# Side-chain replacements in a minibinder against a BLUF domain protein

The target was a putative BLUF domain containing protein from Gammaproteobacteria, and the sequence used may represent one domain of it.

Target sequence: MATIRLLYYSEATKEMSLADLKEILGTARDNNSSQDICGMLCYDNQFFLQVLEGDSEEVSELFIKIGQDVRHDRVAIMSVQQIEKPAFQNWQMGYAGSSELLQSLLQELNLDAFEPDKLTPKQAAEILYRLSKSQTEV

The site included a target helix bearing acidic E57 and E61 beside hydrophobic F63 and I64, a strand running from A76 to Q82, and a loop around P121. The binder was a helical miniprotein of 63 residues.

Starting binder: MSFVDRLIESVAEKVKERRRKGEKVDWRSVLKLVISYMAENGEDIDLREYWDEIIERAKELLQ

The predicted pose of the binder on its target:
Amino acid sequence: MATIRLLYYSEATKEMSLADLKEILGTARDNNSSQDICGMLCYDNQFFLQVLEGDSEEVSELFIKIGQDVRHDRVAIMSVQQIEKPAFQNWQMGYAGSSELLQSLLQELNLDAFEPDKLTPKQAAEILYRLSKSQTEV
Amino acid sequence: MSFVDRLIESVAEKVKERRRKGEKVDWRSVLKLVISYMAENGEDIDLREYWDEIIERAKELLQ
């Protein structure tokens, strides 16, 4: 089966606490380690931006499951691509929140807040990729 | 023909074929077909613009 990269955004249904985010990430990392799925999640300004990479069937099932989560709504796919090699392969699920790096990336795009609906799919994927690389340097 | 029209035609054909084979087709199956089409044909398209229409029309295939 094809390997895909699925990029989507959504809106949190409430302001996410650190405990909320830890719970979301723990579940995602458990699922990803058992299904050879990689990904990166960014949360700021009540928006989620997430990329999932892996087998098309497994990524699709995971996306459907994620779409049923009551902690967000207005889920919209920004892009889906067939890929030869994952870009996020070192992460079961990476995470970035409000940070100096995220703010500098937004400033490069002349944005003062994290608003995924104002990003092109290419810009959104690049932000997630650059955020993921900063975590691998730890 | 629009990207959405082509997508819906492709998904509808596959749903029809699965039903002819006696397979149960539910929303999960339809959504997987949609995502597969997007992966194969959606390069360089910002899918957000079409997402609501795609979902609405794809759900109609279950009726």

Each round made replacements in the parent, meaning the best design up to that point. All structures and effects on binding were computed, and none has been tested experimentally.

## Round 1: L31M/D52P

The L31M/D52P variant was predicted to bind tighter than the starting design. In the binder's second helix, M31 lay against target I64 as leucine had, while position 52 in the third helix made no lasting contact before or after. Binder M38 gained a contact with target I77, suggesting a subtle adjustment in fit. Neither replacement could be credited alone, and both were carried forward.

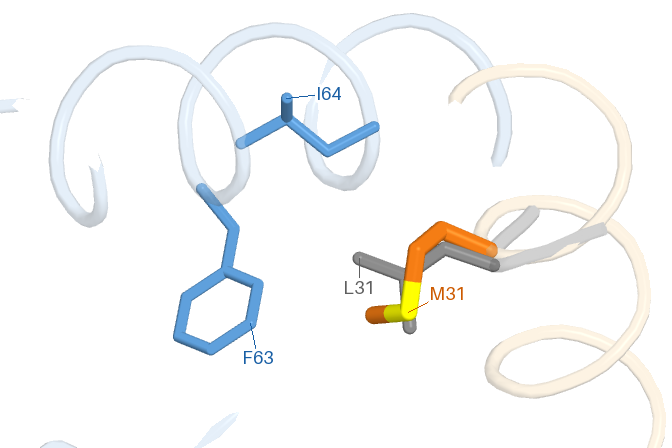
L31M beside target F63 and I64, with the old side chain gray, the new one orange and target residues blue. Only one of the repeated predictions is pictured each time, with dashes for its possible hydrogen bonds; some don't hold up in repeat predictions, and the text doesn't count them.

## Round 2: I35N/A39L

For I35N/A39L, predicted binding was sharply down, and the parent was kept. Binder I35 had rested on target L6 and S60, and A39 had grazed target I4 and V80 to Q82. The variant could not be placed reliably. A polar amide may have suited the partly hydrophobic surroundings of position 35 poorly, although crowding by leucine was also possible.

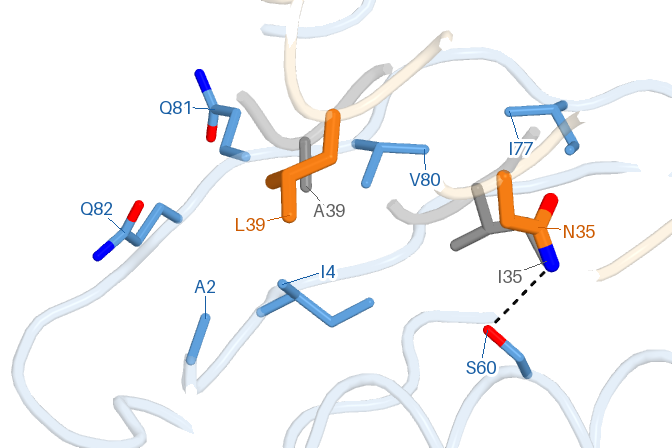
I35N/A39L with target I4, S60, I77 and V80 to Q82.

## Round 3: M38F/R48M

M38F/R48M greatly weakened the modeled interaction and was dropped. Binder F38 kept methionine's contacts with target I77 and V80. In the third helix, M48 retained arginine's packing but lost its hydrogen bonds to the target backbone at I77, P116, D117 and L119. Binder L47 also lost its backbone bond to target M78, and binder D46 left target P121, so this whole stretch appeared to have loosened.

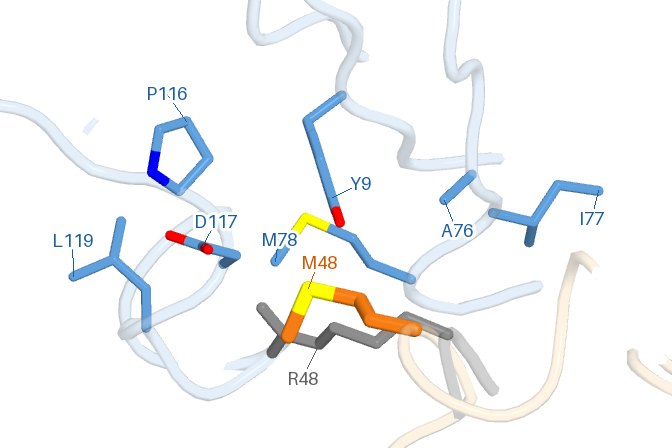
R48M with target Y9, I77, M78, P116, D117 and L119.

## Round 4: M31W/A39Q

The M31W/A39Q form was predicted to grip the target far less tightly, so the parent stayed. W31 reached target F63 and I77 as well as I64, and Q39 settled against target I4. However, binder I35 lost target L6 and S60, and binder M38 lost target I77. The larger side chains may have made their contacts by displacing more useful ones.

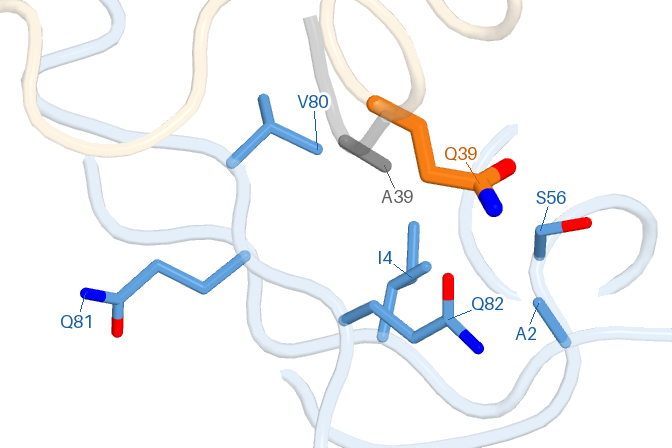
A39Q with target I4, S56 and V80 to Q82.

## Round 5: G42S/R48A

G42S/R48A was predicted to improve binding, and both replacements entered the parent. In the binder's loop, G42 had only brushed target V80, whereas serine hydrogen-bonded to its backbone. A48 gave up arginine's bonds to the target loop but kept the packing on target Y9 and M78 and the backbone bond to I77. Since M48 had lost that last bond, pairing with the strand plausibly mattered more than reaching the loop, though the gain could have come from either replacement.

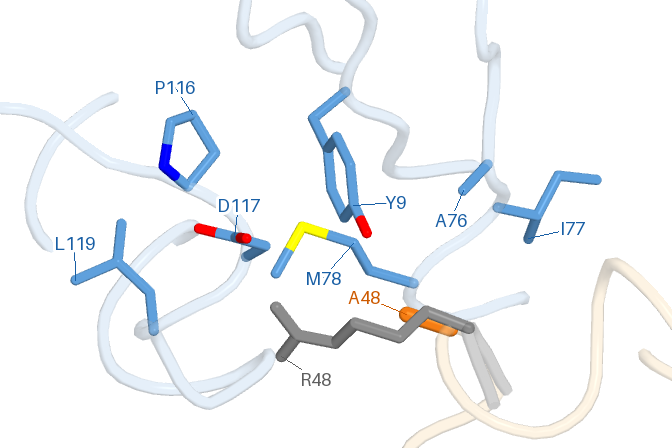
R48A with target Y9, I77, M78, P116, D117 and L119.

## Round 6: D46E/L47M

Compared with the parent, D46E/L47M showed a loss of computed affinity and was set aside. Binder loop residue D46 had leaned on target P121, which E46 scarcely reached. Binder L47 had covered target I77, M78 and S79 and formed a backbone bond with M78; methionine kept only the S79 contact. The unbranched side chain may have seated this segment less firmly.

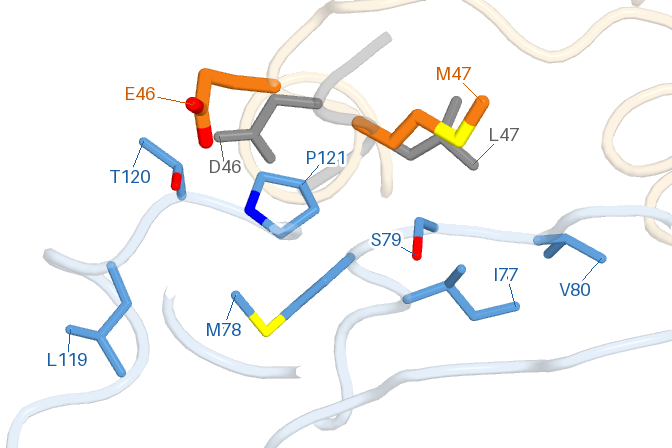
D46E/L47M with target I77 to V80 and L119 to P121.

## Round 7: I35H/L47F

The I35H/L47F variant was predicted to bind much more weakly than the parent and was discarded. In the parent, I35 touched target L6, S60 and F63, while L47 lay along the target strand. No dependable arrangement emerged with rings at these positions, so contacts could not show which replacement was responsible.

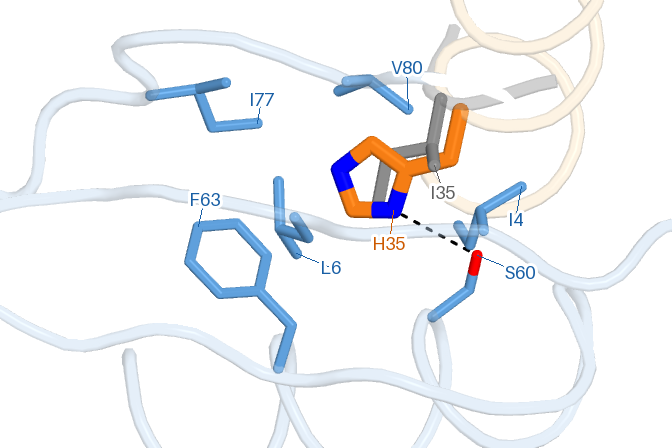
I35H with target L6, S60, F63 and I77.

## Round 8: D46E/W51V

With D46E/W51V, expected binding fell steeply, leaving the parent in place. This time E46 maintained the contact with target P121. Binder W51 had spanned target F63, A76 and I77 and hydrogen-bonded to the V75 backbone, but valine touched only I77. Valine was perhaps too short, although a cost from D46E could not be excluded.

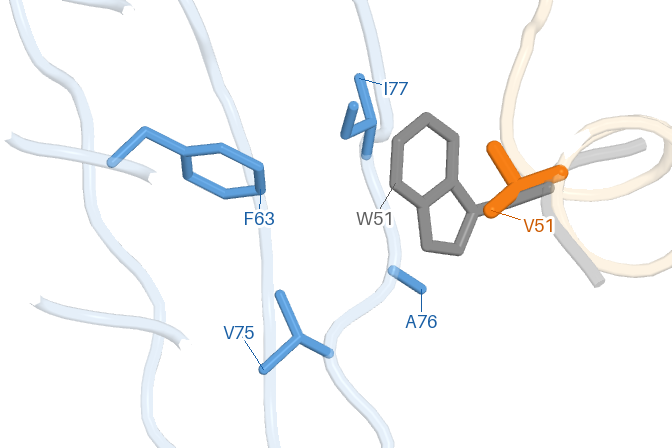
W51V with target F63, V75, A76 and I77.

## Round 9: I35R/E40R

I35R/E40R severely weakened the predicted interaction and was not kept. The binder adopted a different pose, in which R35 abandoned target L6, S60 and F63 for a salt bridge with target D44 and hydrogen bonds to its backbone and to target Q46. Binder position 40 lost its faint contact with target Q82. The original patch probably could not accommodate a long, charged side chain.

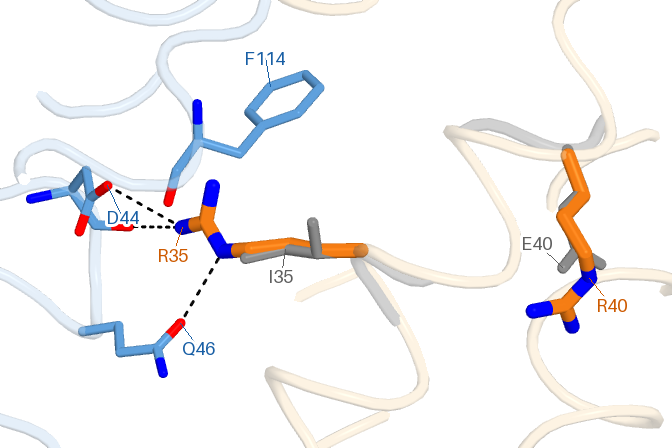
I35R/E40R with target D44, Q46 and F114, the old binder laid onto the new pose.

## Round 10: M38P/A39R

The M38P/A39R form was expected to hold the target far less tightly and was rejected. Binder M38 had covered target I77 and V80, with A39 at the edge of the interface. The variant gave no trustworthy pose. Proline lacks a backbone amide hydrogen and may have disrupted the second helix, while arginine added bulk and charge next door.

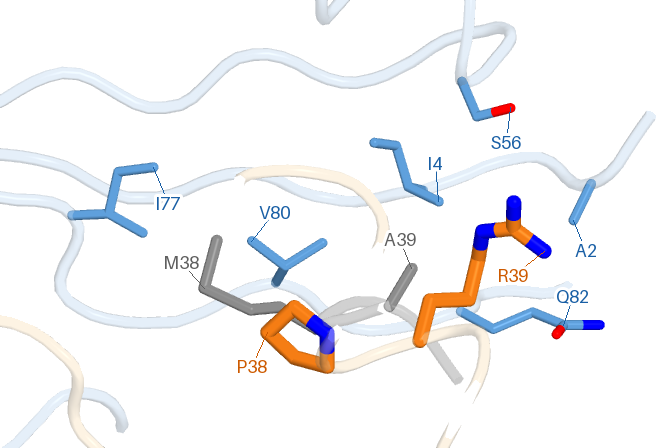
M38P/A39R with target I4, I77, V80 and Q82.

## Round 11: M31Y/K32H

M31Y/K32H was predicted to impair binding, and the parent stood. Binder K32 had formed salt bridges with target E57 and E61, whereas histidine, usually uncharged, merely touched E57. Y31 added target F63 to its I64 contact, but binder I35 lost target L6 and S60. The same loss had accompanied W31, suggesting that an aromatic ring here disturbed the packing one helical turn away.

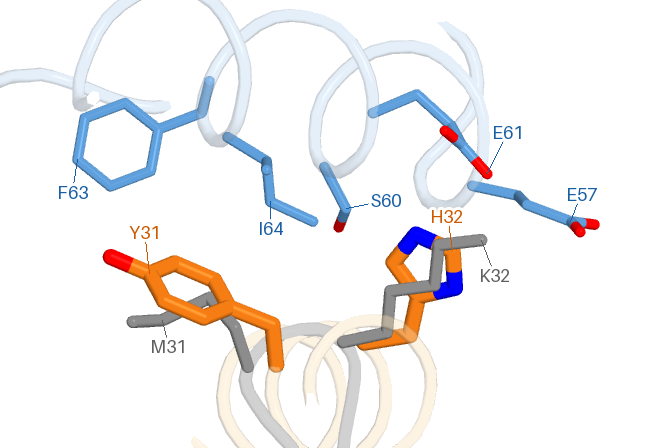
M31Y/K32H with target E57, E61, F63 and I64.

## Round 12: I35S/W51Y

Relative to the parent, I35S/W51Y showed a large loss of predicted affinity and went no further. Binder I35 and W51 had both met target F63, and without them no reliable complex emerged. Small, polar serine likely left the space at position 35 underfilled, but tyrosine's share in the loss was unknown.

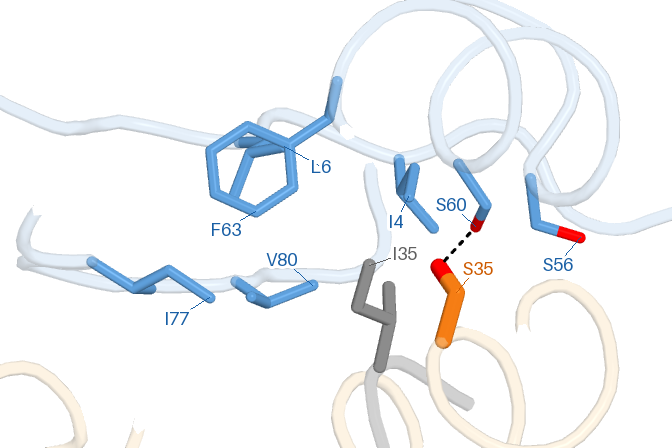
I35S with target L6, S60, F63 and V80.

## Round 13: K32R/A48N

The K32R/A48N variant was computed to bind more weakly, so the parent was retained. R32 preserved the salt bridge to target E61 but not the one to E57. N48 hydrogen-bonded to target Y9 and the D117 backbone, yet lost alanine's contact with target M78 and backbone bond to I77. The new polar contacts apparently did not repay these losses.

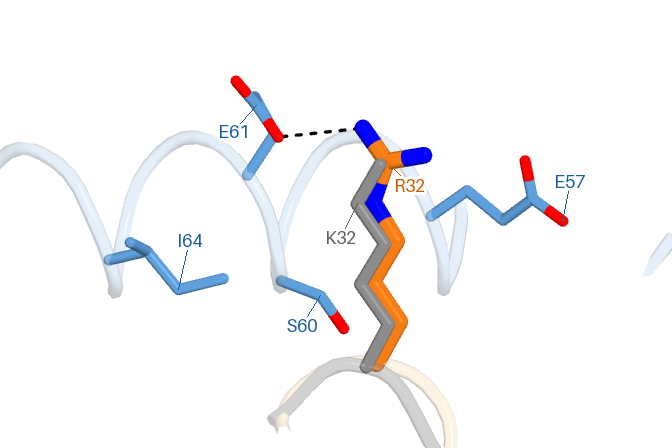
K32R with target E57, S60, E61 and I64.

## Round 14: E43G/W51M

For E43G/W51M, predicted binding was up, and the variant became the parent. Binder loop residue E43 had no persistent partner, and glycine just skimmed target Q81. M51 lost tryptophan's contacts with target F63 and V75 but held I77 and, unlike valine, A76. The contacts did not explain the gain; a more adaptable side chain or a freer loop might have contributed.

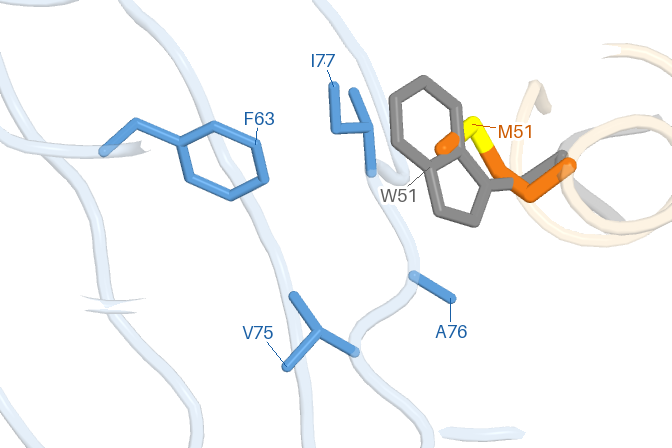
W51M with target F63, V75, A76 and I77.

## Round 15: I35L/L47V

I35L/L47V greatly weakened the computed interaction and was dropped. L35 kept target S60 but lost L6 and F63, while V47 lost target S79 and kept its backbone bond to M78. Binder M38 and A48 also lost packing, although binder A39 gained a backbone bond to target Q82. Both replacements were hydrophobic, which suggested that side-chain shape mattered as well.

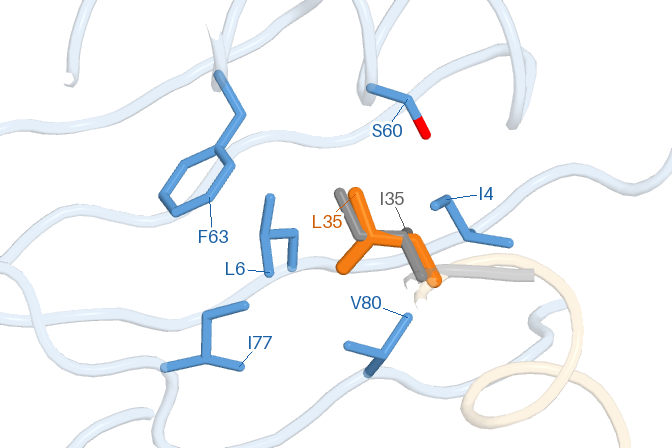
I35L with target L6, S60, F63 and I77.

## Round 16: D44Y/L47D

The D44Y/L47D form was predicted to grip far less tightly and was not adopted. Binder D44 had made only glancing contact with target Q81, whereas binder L47 sat directly on the target strand. The variant's placement was uncertain. Burying a carboxylate beside target I77 and M78 seemed the likelier problem, though it was not tested alone.

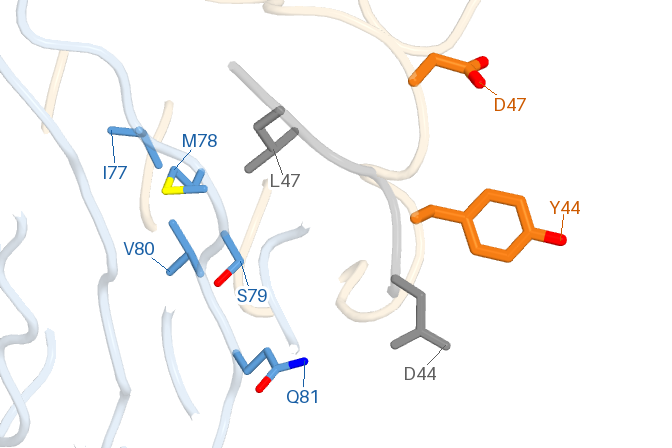
D44Y/L47D with target I77 to Q81, the variant laid onto the parent's pose.

## Round 17: K32L/L47F

K32L/L47F was expected to impair binding, and the parent remained. F47 kept leucine's strand contacts and added target V80. L32 lay against target S60, E61 and I64 but could not form lysine's salt bridges, and binder R28 lost target I64. The missing charge was the more plausible cause. Because F47 could be accommodated here, the failure to find a pose in round 7 pointed toward I35H.

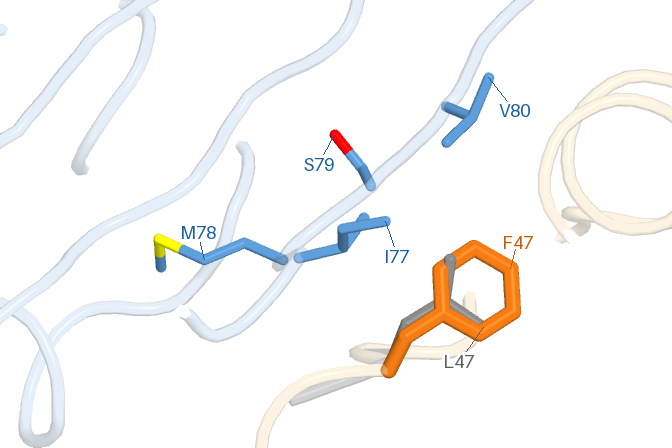
L47F with target I77, M78, S79 and V80.

## Round 18: S36A/D46N

Against the parent, S36A/D46N showed essentially no change in predicted affinity and was not carried forward. Binder position 36 had no stable partner in either form, and N46 rested on target P121 as aspartate had. That contact apparently did not need a negative charge.

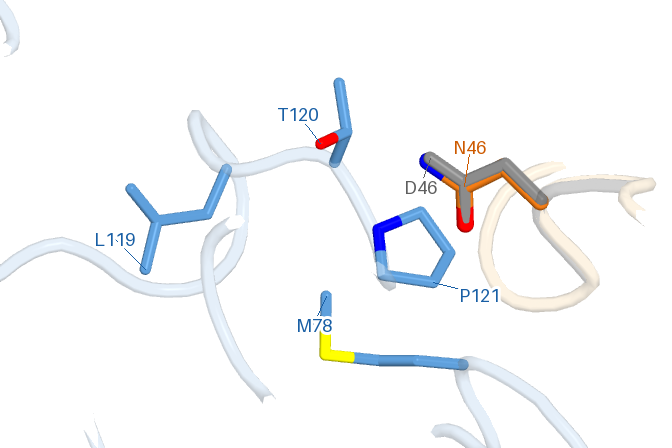
D46N with target M78 and L119 to P121.

## Round 19: K16R/E56R

The K16R/E56R variant and the parent were predicted to bind about equally, and the parent was kept. These positions, in the binder's first and third helices, made no sustained target contact before or after. Binder R28 lost its contact with target I64 without evident cost.

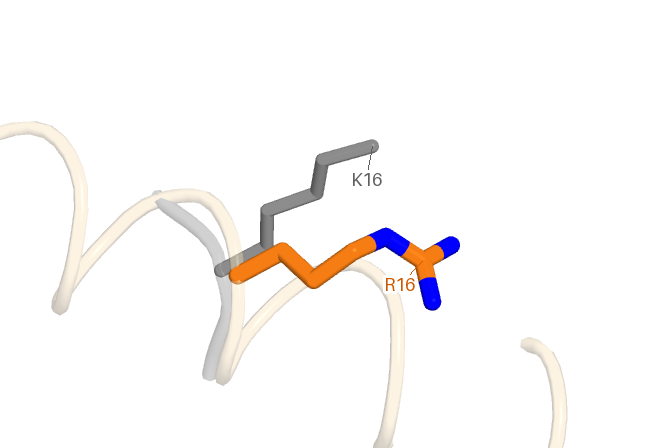
K16R, with no target residue close enough to be drawn.

## The final design

The best design came from round 14 and carried L31M/G42S/E43G/R48A/W51M/D52P. It was predicted to bind far better than the starting design, with a confidently modeled interface.

Final binder: MSFVDRLIESVAEKVKERRRKGEKVDWRSVMKLVISYMAENSGDIDLAEYMPEIIERAKELLQ

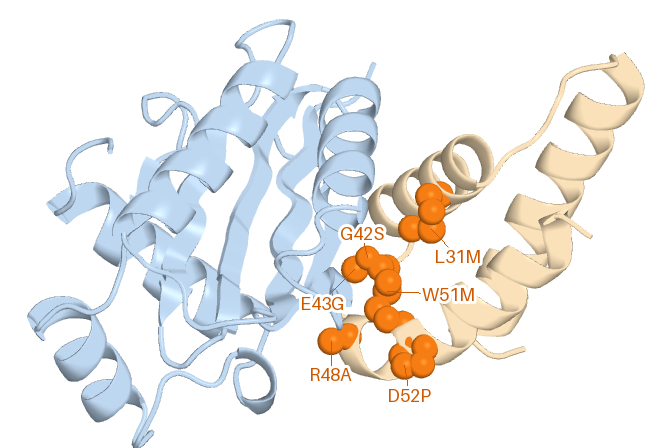
The final complex, with the target pale blue, the binder pale orange and side chains that differ from the start as orange spheres.

## What the predictions favored

The predictions favored a closely fitted hydrophobic center, with binder I35 on target L6, S60 and F63, flanked by binder M31 on target I64 and binder M38 on target I77 and V80. Every variant that replaced I35 fared far worse, even with leucine, although each carried a second replacement. Beside this center, the target's acidic helix was best matched by lysine at binder position 32, bridging to E57 and E61, with binder R28 also pairing with E61.

Along the target strand, the favored designs kept backbone hydrogen bonds from binder L47 to target M78 and from binder position 48 to target I77. Alanine sufficed at 48, alongside a serine at 42 that bonded to the target V80 backbone. Binder position 51 appeared to need a hydrophobic side chain long enough to reach target A76 and I77, such as methionine, and position 46 accepted aspartate or asparagine against target P121.

On the evidence of paired replacements, the binder features to avoid were polar or charged residues at 35, aromatic rings at 31, loss of lysine at 32, proline at 38, bulk at 39, aspartate at 47 and valine at 51. Extra contacts generally did not help predicted binding when they came at the expense of the central packing, the salt bridges or the strand pairing.